# Minibinder replacements against a LolA family protein

A phenylalanine on one of the target's strands lay against the middle of the binder's first helix, in a broad, largely hydrophobic site fringed with charged residues. The target was a LolA family protein from Oecophyllibacter saccharovorans, possibly a single domain of it, and the binder was a three-helix design of 67 residues.

Target sequence: MKSIEAGFVQTGGPAALQGDGVFLYRPGALRMNYAPPHERILVARDGKLVLKDNQSGAVTQLALSRTPLGMLLRTPLRFDDGIQVTDVQRGPSSLQVSLAQASNPSQGLLTLQFSDEQGRLELRGVQGVDGRGHRFGVALYDVRTGVALPPQTFTFP

Starting binder: SIEEILEQIQILLVAMYSAQIIYYLLLLEENKDDEKARKKIEKAIDEVFESHKKLIKSMPKEIAKEL

Computed backbone of the complex, before any changes:
């Protein structure tokens, strides 16, 4: 039982995607509810993502397998040798670790942002660069784990 | 533990990629009646995520040294 409820805020990316809201997660499924002014509902489970734009009522879908979510919703992360750490930045109460592919370190950059409170690391945010060079990221806050989420939480909109 | 940190990384990546995917879903809806544009957008989706799909399969062992 590893259900998560958290607030989220987006960092980087196109201005039309700037936003915040509530993130709900269990192994195999997620829901994101965006706060005004651009209310949207995203649900991903059972091999697909479905987005509803509450202003227009438009509903759009995509196969999970076309995205990293296809693996991330079904398979725990594992260590491998195909990716390298390209940078480490340590501050008084923070740590940033940057990752890239060993075979092509200029492609696919991911930066993990930790807080370090008296030797206890907590992951606070993540930023990435996509294959076309666009930056995007998210931070989570008020994270609650082990919460009871009703089964209807992950109903497609 | 390192296992707990990997879980935190996984959850944050799920949130990050979900937020990024919304941009491409909005593009697909905008072009739903144009088959050529839709196929170009789907190809772009594959291209922008390819490195990240490899990245998440291959989380480096070196992270353990920094944590």
């Amino acid at each position: 039982m590893k259900s998560i409820e958290a607030g989220f805020v987006q960092t980087g990316g196109p201005a039309a995607l700037q936003g915040d809201g509530v993130f709900l997660y269990r192994p195999g499924a997620l829901r994101m509810n965006y706060a005004p002014p651009h209310e949207r509902i995203l649900v991903a489970r059972d091999g697909k993502l479905v987005l509803k734009d509450n202003q227009s009522g438009a509903v759009t879908q995509l196969a999970l397998s076309r995205t990293p979510l296809g693996m991330l919703l079904r398979t725990p992360l594992r260590f491998d040798d195909g990716i390298q750490v390209t940078d480490v930045q340590r501050g008084p109460s923070s740590l940033q670790v940057s990752l890239a592919q060993a075979s092509n370190p200029s492609q696919g950059l991911l930066t993990l942002q930790f807080s370090d409170e008296q030797g206890r690391l907590e992951l606070r945010g993540v930023q990435g660069v996509d294959g076309r060079g666009h930056r995007f990221g998210v931070a989570l806050y008020d994270v609650r784990t082990g919460v009871a989420l009703p089964p209807q939480t992950f109903t497609f909109p | 533990s390192i296992e707990e940190i990997l879980e935190q990384i996984q959850i944050l990546l799920v949130a990050m990629y979900s937020a990024q995917i919304i941009y491409y879903l909005l593009l697909l809806e905008e072009n739903k009646d144009d088959e050529k544009a839709r196929k170009k957008i789907e190809k772009a989706i594959d291209e922008v995520f390819e490195s990240h799909k490899k990245l998440i399969k291959s989380m480096p062992k070196e992270i353990a040294k920094e944590l």

All structures were computed, and each mutant's outcome was inferred from a model's assessment of the interface rather than measured. Every mutant was built on and compared with the parent, the best design up to that point.

## p.His52Leu and p.Lys61Trp

This mutant was less likely to bind, by the model. On binder helix 2, His52 had hydrogen-bonded to the backbone of target Val129, which leucine could not do; it touched target Pro68 instead. On helix 3, Trp61 kept the lysine's contact with target Phe79 but lost its salt bridge to Asp81. Either missing polar link could have mattered.

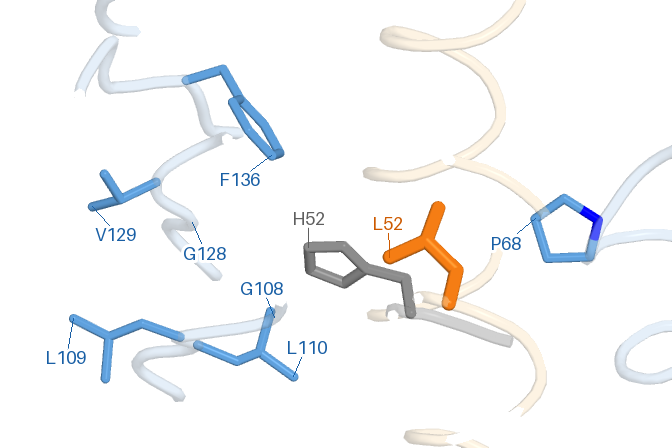
p.His52Leu near target Pro68 and Val129, with the old side chain gray, the new one orange and target residues blue. Each close-up shows one of several predicted models, with close polar atoms joined by dashes; the discussion ignores those that don't recur across predictions.

## p.Met16Tyr and p.Leu26Thr

The prediction stayed about level. Both positions lay on helix 1. Tyr16 retained the methionine's contacts with target Leu110, Val126 and Phe136, while the shorter Thr26 largely withdrew from target Leu51. The binder shifted its pose, perhaps to accommodate the ring.

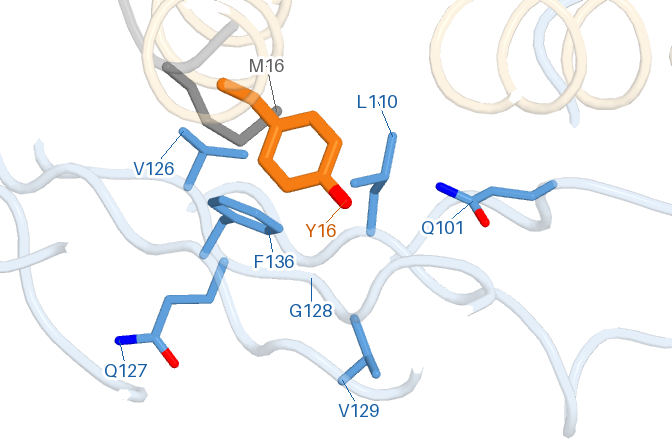
p.Met16Tyr among target Leu110, Val126 and Phe136.

## p.Leu25Lys and p.Lys57Ser

Neither a gain nor a loss was predicted. Lys25 left target Leu51 but still lay against Thr60 and Leu62, plausibly through the hydrocarbon part of its chain. Ser57 only grazed target Met71, where the lysine had rested.

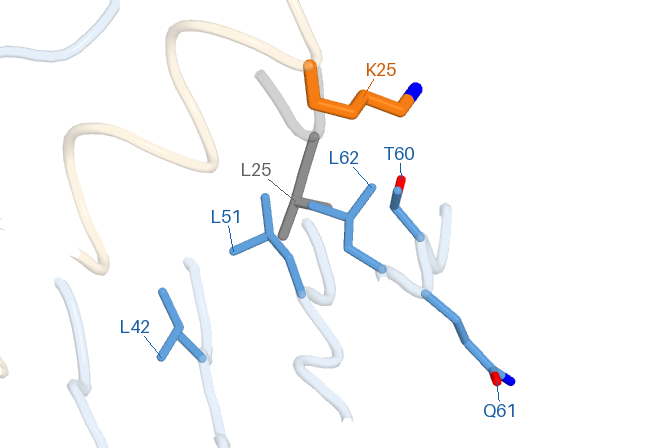
p.Leu25Lys beside target Leu51, Thr60 and Leu62.

## p.Ala44Pro and p.Phe49Glu

These helix 2 replacements brought a predicted loss. Pro44 pressed closer to target Arg132 than alanine had, and Glu49 added target Arg66 to the phenylalanine's partners, Thr67 and Pro68. Despite these contacts, proline may have strained the helix, or a carboxylate may have suited the surface less than an aromatic ring.

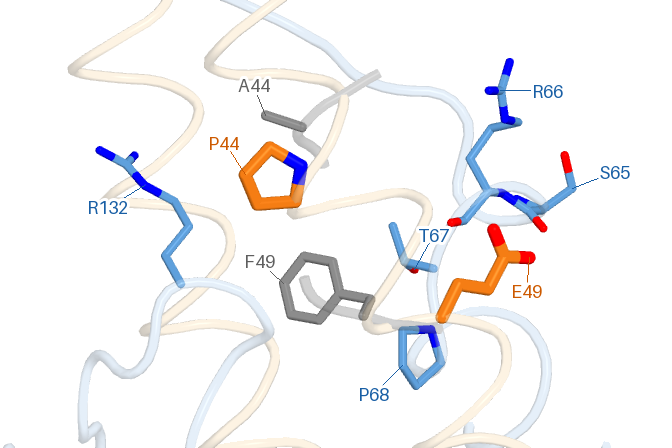
p.Phe49Glu and p.Ala44Pro near target Arg66, Pro68 and Arg132.

## p.Lys57His and p.Leu67Phe

The model found this mutant about as likely to bind as the parent. His57 stayed on target Met71 and gained a backbone hydrogen bond with Arg78. At the binder's C-terminus, Phe67 covered target Phe114 and Leu121, as leucine had, and also reached Leu95.

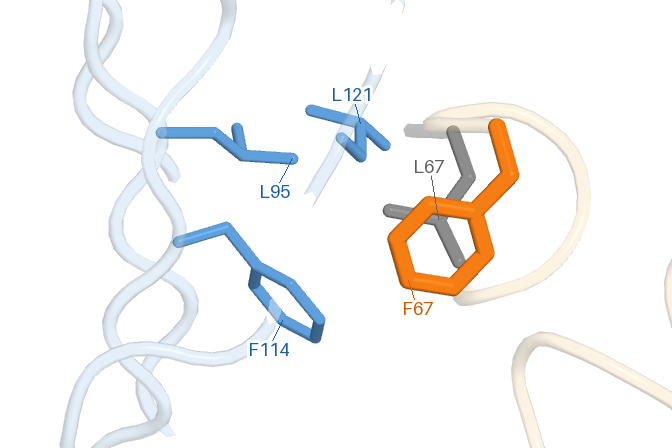
p.Leu67Phe against target Leu95, Phe114 and Leu121.

## p.Glu29Ser and p.Pro60Arg

Binding became less likely in the prediction. Ser29 lost the glutamate's hydrogen bond to target Thr60 and found no stable partner. In the loop before helix 3, Pro60 had nestled against target Ile83, Gln84 and Leu99; arginine abandoned that mostly nonpolar patch for Asp80.

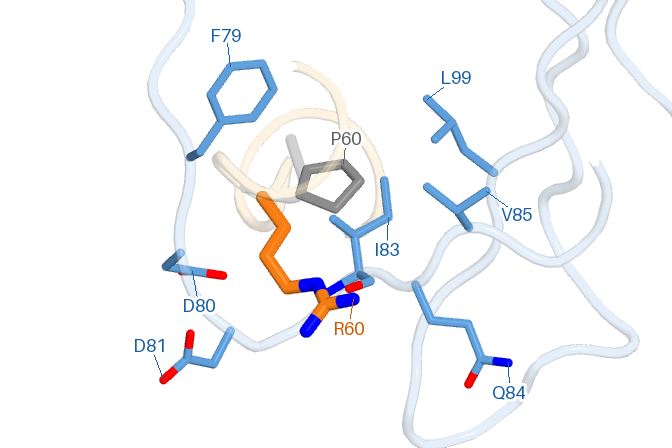
p.Pro60Arg near target Asp80, Ile83 and Leu99.

## p.Gln20Arg and p.His52Val

The outcome was a predicted loss. Arg20 turned the glutamine's hydrogen bond with target Asp130 into a salt bridge. Val52 touched target Pro68, Met71 and Leu72 but, like leucine earlier, lost the bond to the Val129 backbone. That shared feature suggested a role for the histidine, although neither replacement was tested alone.

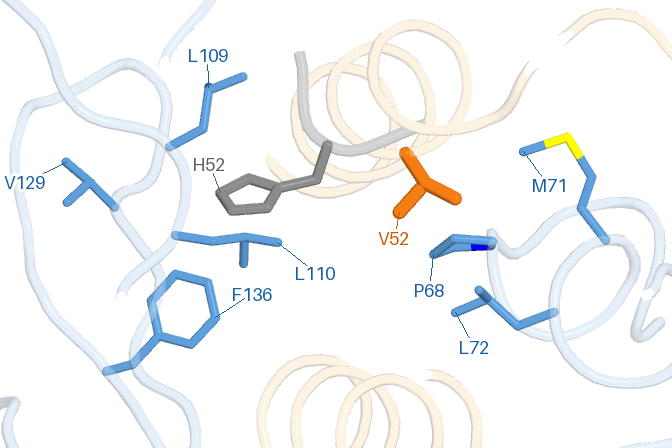
p.His52Val near target Pro68, Met71 and Val129.

## p.Ala19Gly and p.Gln20Lys

This mutant was more likely to bind, by the model, and became the parent. Ala19 had rested against target Gln10, whereas Gly19 hydrogen-bonded to it through the backbone, perhaps because removing the methyl allowed a closer approach. Lys20 stayed on target Phe136 and formed a salt bridge with Asp130. Arginine had made that bridge in a losing mutant, so the charge pair did not guarantee a gain.

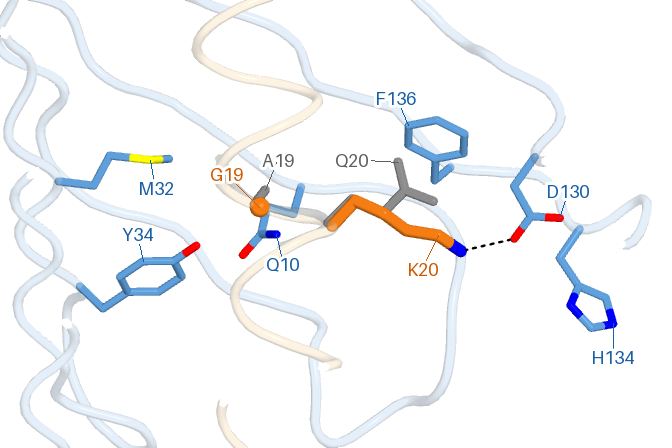
p.Gln20Lys and p.Ala19Gly beside target Gln10, Asp130 and Phe136.

## p.Ile22Leu and p.Ser51Leu

The predicted result was essentially a tie. Leu22 kept the isoleucine's contacts with target Tyr34 and Leu51 but not Leu42. The binder's new Leu51 reached target Leu109, which serine had only brushed, while Gly19 lost its hydrogen bond.

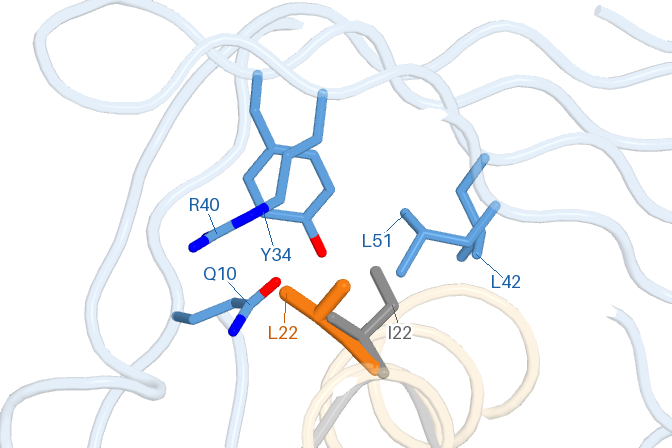
p.Ile22Leu near target Tyr34, Leu42 and Leu51.

## p.Leu6Ile and p.Leu55Ile

These isomer swaps made little predicted difference. Ile6 remained on target Phe79, and Ile55 kept target Ile83 and Leu110 while releasing Leu109. Both spots seemed to tolerate altered branching.

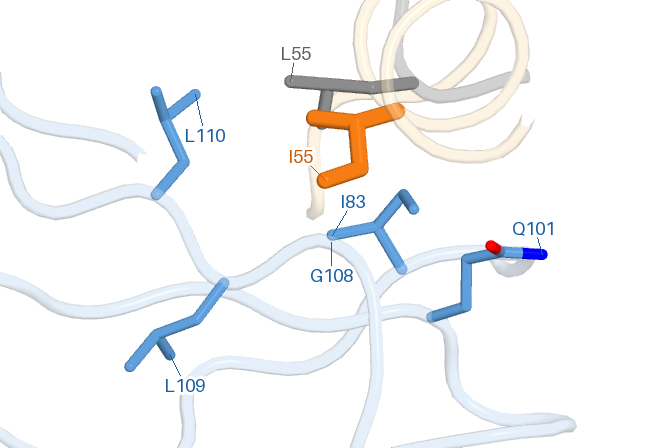
p.Leu55Ile among target Ile83, Leu109 and Leu110.

## p.Leu6Phe and p.Met16Arg

A large predicted loss followed. Phe6 met target Phe79 as leucine had. Arg16 took the methionine's place against target Leu110, Val126, Phe136 and Val138, losing Gln127 and Gly137. Since bulky but neutral tyrosine had been tolerated there, burying a charge was a plausible cause, though Phe6 could have contributed.

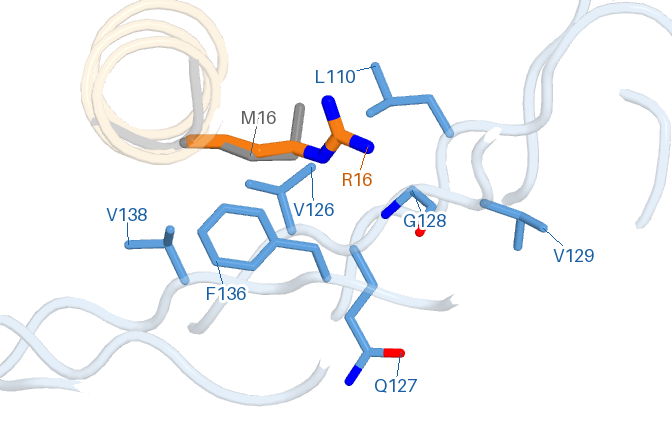
p.Met16Arg among target Leu110, Val126, Phe136 and Val138.

## p.Ile56Val and p.Glu66Gln

By the model, the chance of binding hardly moved. The smaller Val56 still reached target Pro68, Met71 and Leu72. On helix 3, Gln66 exchanged the salt bridge with target Arg90 for a neutral hydrogen bond.

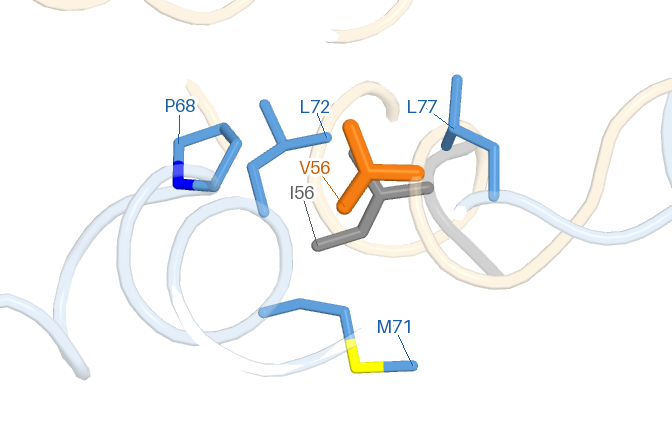
p.Ile56Val against target Pro68, Met71 and Leu72.

## p.Gln10Phe and p.Pro60Trp

This mutant was far less likely to bind in the model. The binder's Gln10 had hydrogen-bonded to the backbone of target Leu72, Thr75 and Leu77. Phenylalanine, lacking polar groups, lost those bonds and lay against target Met1, Tyr25 and Leu72. Trp60 left the proline's patch for target Met71, so both replacements removed likely anchors.

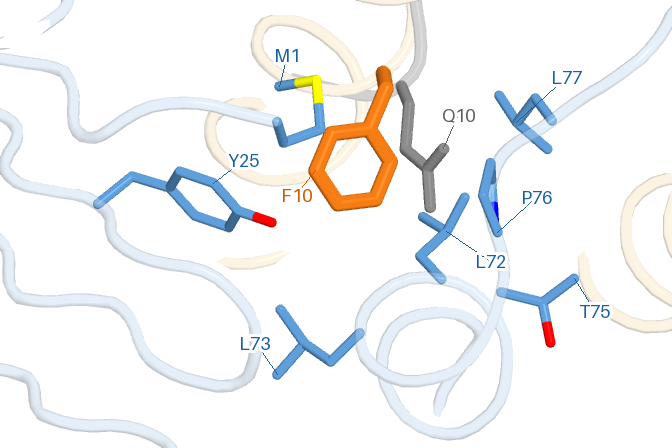
p.Gln10Phe near target Tyr25, Leu72, Thr75 and Leu77.

## p.Ala44Phe and p.Leu67Phe

The pair produced a predicted loss. Phe44 leaned on target Arg132, which alanine had scarcely reached, and Phe67 kept target Phe114 and Leu121. Phe67 had been tolerated in an earlier parent, so suspicion fell on position 44, though the contacts offered no clear explanation.

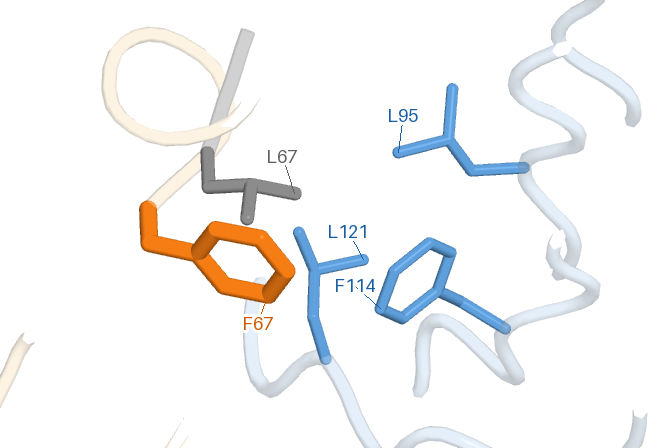
p.Leu67Phe beside target Leu95, Phe114 and Leu121.

## p.Tyr17Arg and p.Gly19Asp

Predicted binding fell sharply, and the model could not place the binder reliably. In the parent, Tyr17 had sat among target Pro68, Leu69, Leu72 and Phe136, and Gly19 had bonded to target Gln10. Charges may have fitted these close quarters poorly, but the new contacts remained unknown.

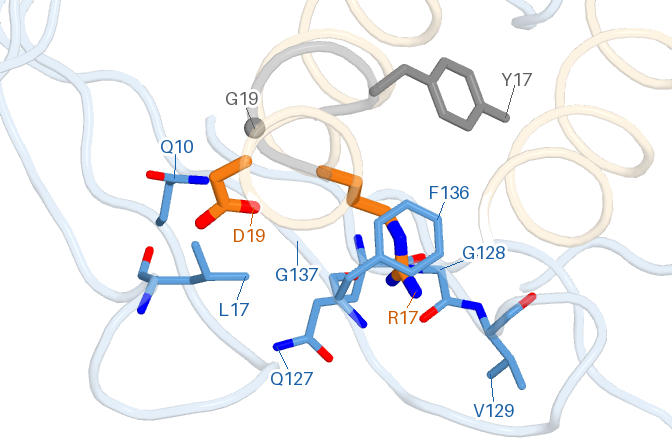
p.Tyr17Arg and p.Gly19Asp laid onto the parent's pose, near target Gln10 and Phe136.

## p.Lys61Arg and p.Glu66Ala

No appreciable change was predicted. Arg61 lay on target Phe79 just as lysine had. Ala66 kept its contact with target Val88 and its backbone bond to Arg90 but lost the salt bridge, which again appeared dispensable.

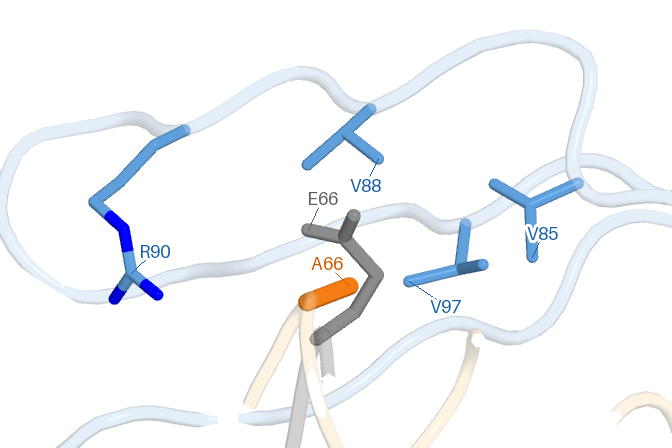
p.Glu66Ala near target Val88 and Arg90.

## p.Tyr17Leu and p.Leu25Ile

The model rated this mutant much less likely to bind. Binder Leu17 retained only target Pro68 of the tyrosine's partners, and Ile25 lost target Leu49, Gln61 and Leu62. Position 25 had tolerated lysine, while both mutants lacking Tyr17 fared badly, hinting that the ring was needed to span its pocket.

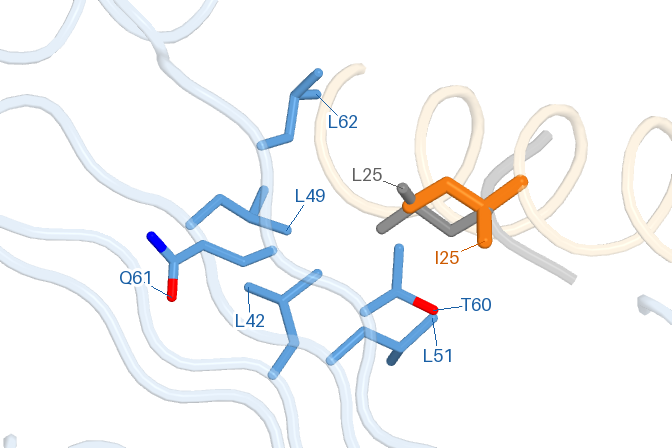
p.Leu25Ile near target Leu49, Leu51 and Leu62.

## p.Ser18Gly and p.Ile22Val

These smaller residues gave a predicted gain and were carried forward. Gly18, like serine, made only glancing contact with target Leu30, Met32, Leu42 and Leu69. Val22 kept the isoleucine's partners, target Tyr34, Leu42 and Leu51. Elsewhere, binder Leu26 reached target Arg40. Less bulk may have let helix 1 settle better, but the contacts did not establish this.

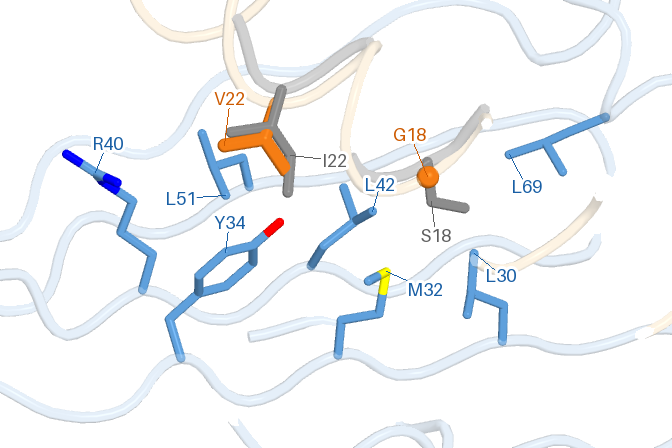
p.Ile22Val and p.Ser18Gly facing target Met32, Tyr34 and Leu42.

## p.Tyr23Ser and p.Ser58Asn

The predicted loss was large. Tyr23 had covered target Ala16 and Leu17; serine gave them up and hydrogen-bonded to target Gln10. In the loop, Asn58 added a hydrogen bond to the serine's partner, target Asp80. Binder Lys20 also lost its salt bridge. The new bonds apparently did not make up for the lost interactions.

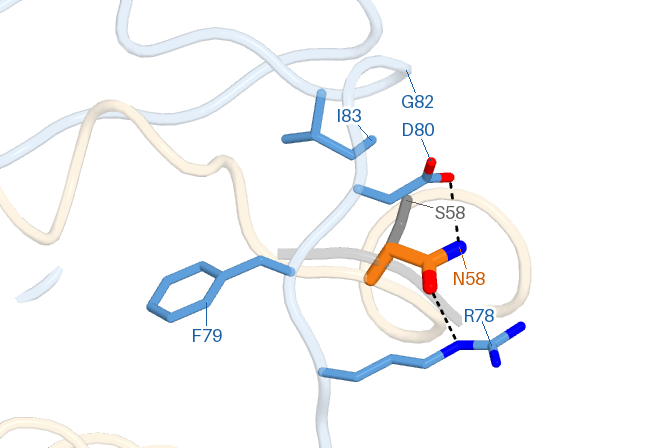
p.Ser58Asn beside target Asp80.

## Final design and target preferences

The best design carried p.Ser18Gly, p.Ala19Gly, p.Gln20Lys and p.Ile22Val. It was more likely to bind than the starting design, by the model, and its interface was predicted with confidence.

Final binder: SIEEILEQIQILLVAMYGGKIVYYLLLLEENKDDEKARKKIEKAIDEVFESHKKLIKSMPKEIAKEL

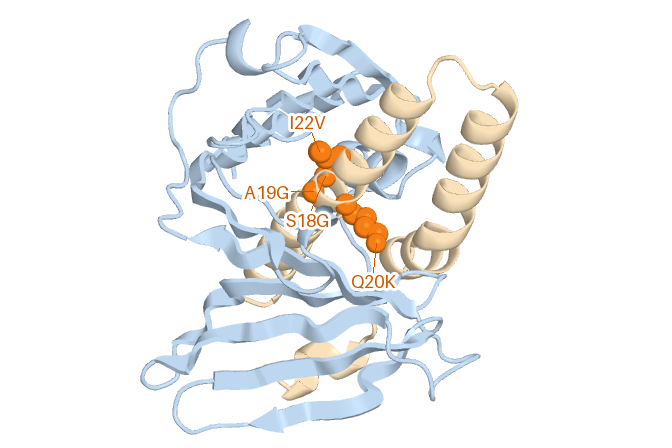
The final complex, with the target pale blue, the binder pale orange and side chains differing from the start as orange spheres.

Because replacements came in pairs, individual preferences remained inferences. On binder helix 1, the predictions favored Gln10 for bonding to the target's backbone, an uncharged, bulky residue at 16, and tyrosines at 17 and 23 against nonpolar surfaces. They also favored glycines at 18 and 19, valine at 22, and Lys20 opposite target Asp130. Beyond that helix, they favored a small Ala44, an aromatic Phe49, His52 bonded to target Val129, and Pro60 against target Ile83 and Leu99.

Binder positions 55 and 56 accepted similar hydrophobic residues, and 57, 66 and 67 were permissive. The changes to avoid, on these predictions, were charges at 16, 17 or 19, shrinking either tyrosine, large residues at 44 or 60, and trading the hydrogen-bonding side chains at 10 or 52 for hydrophobic ones.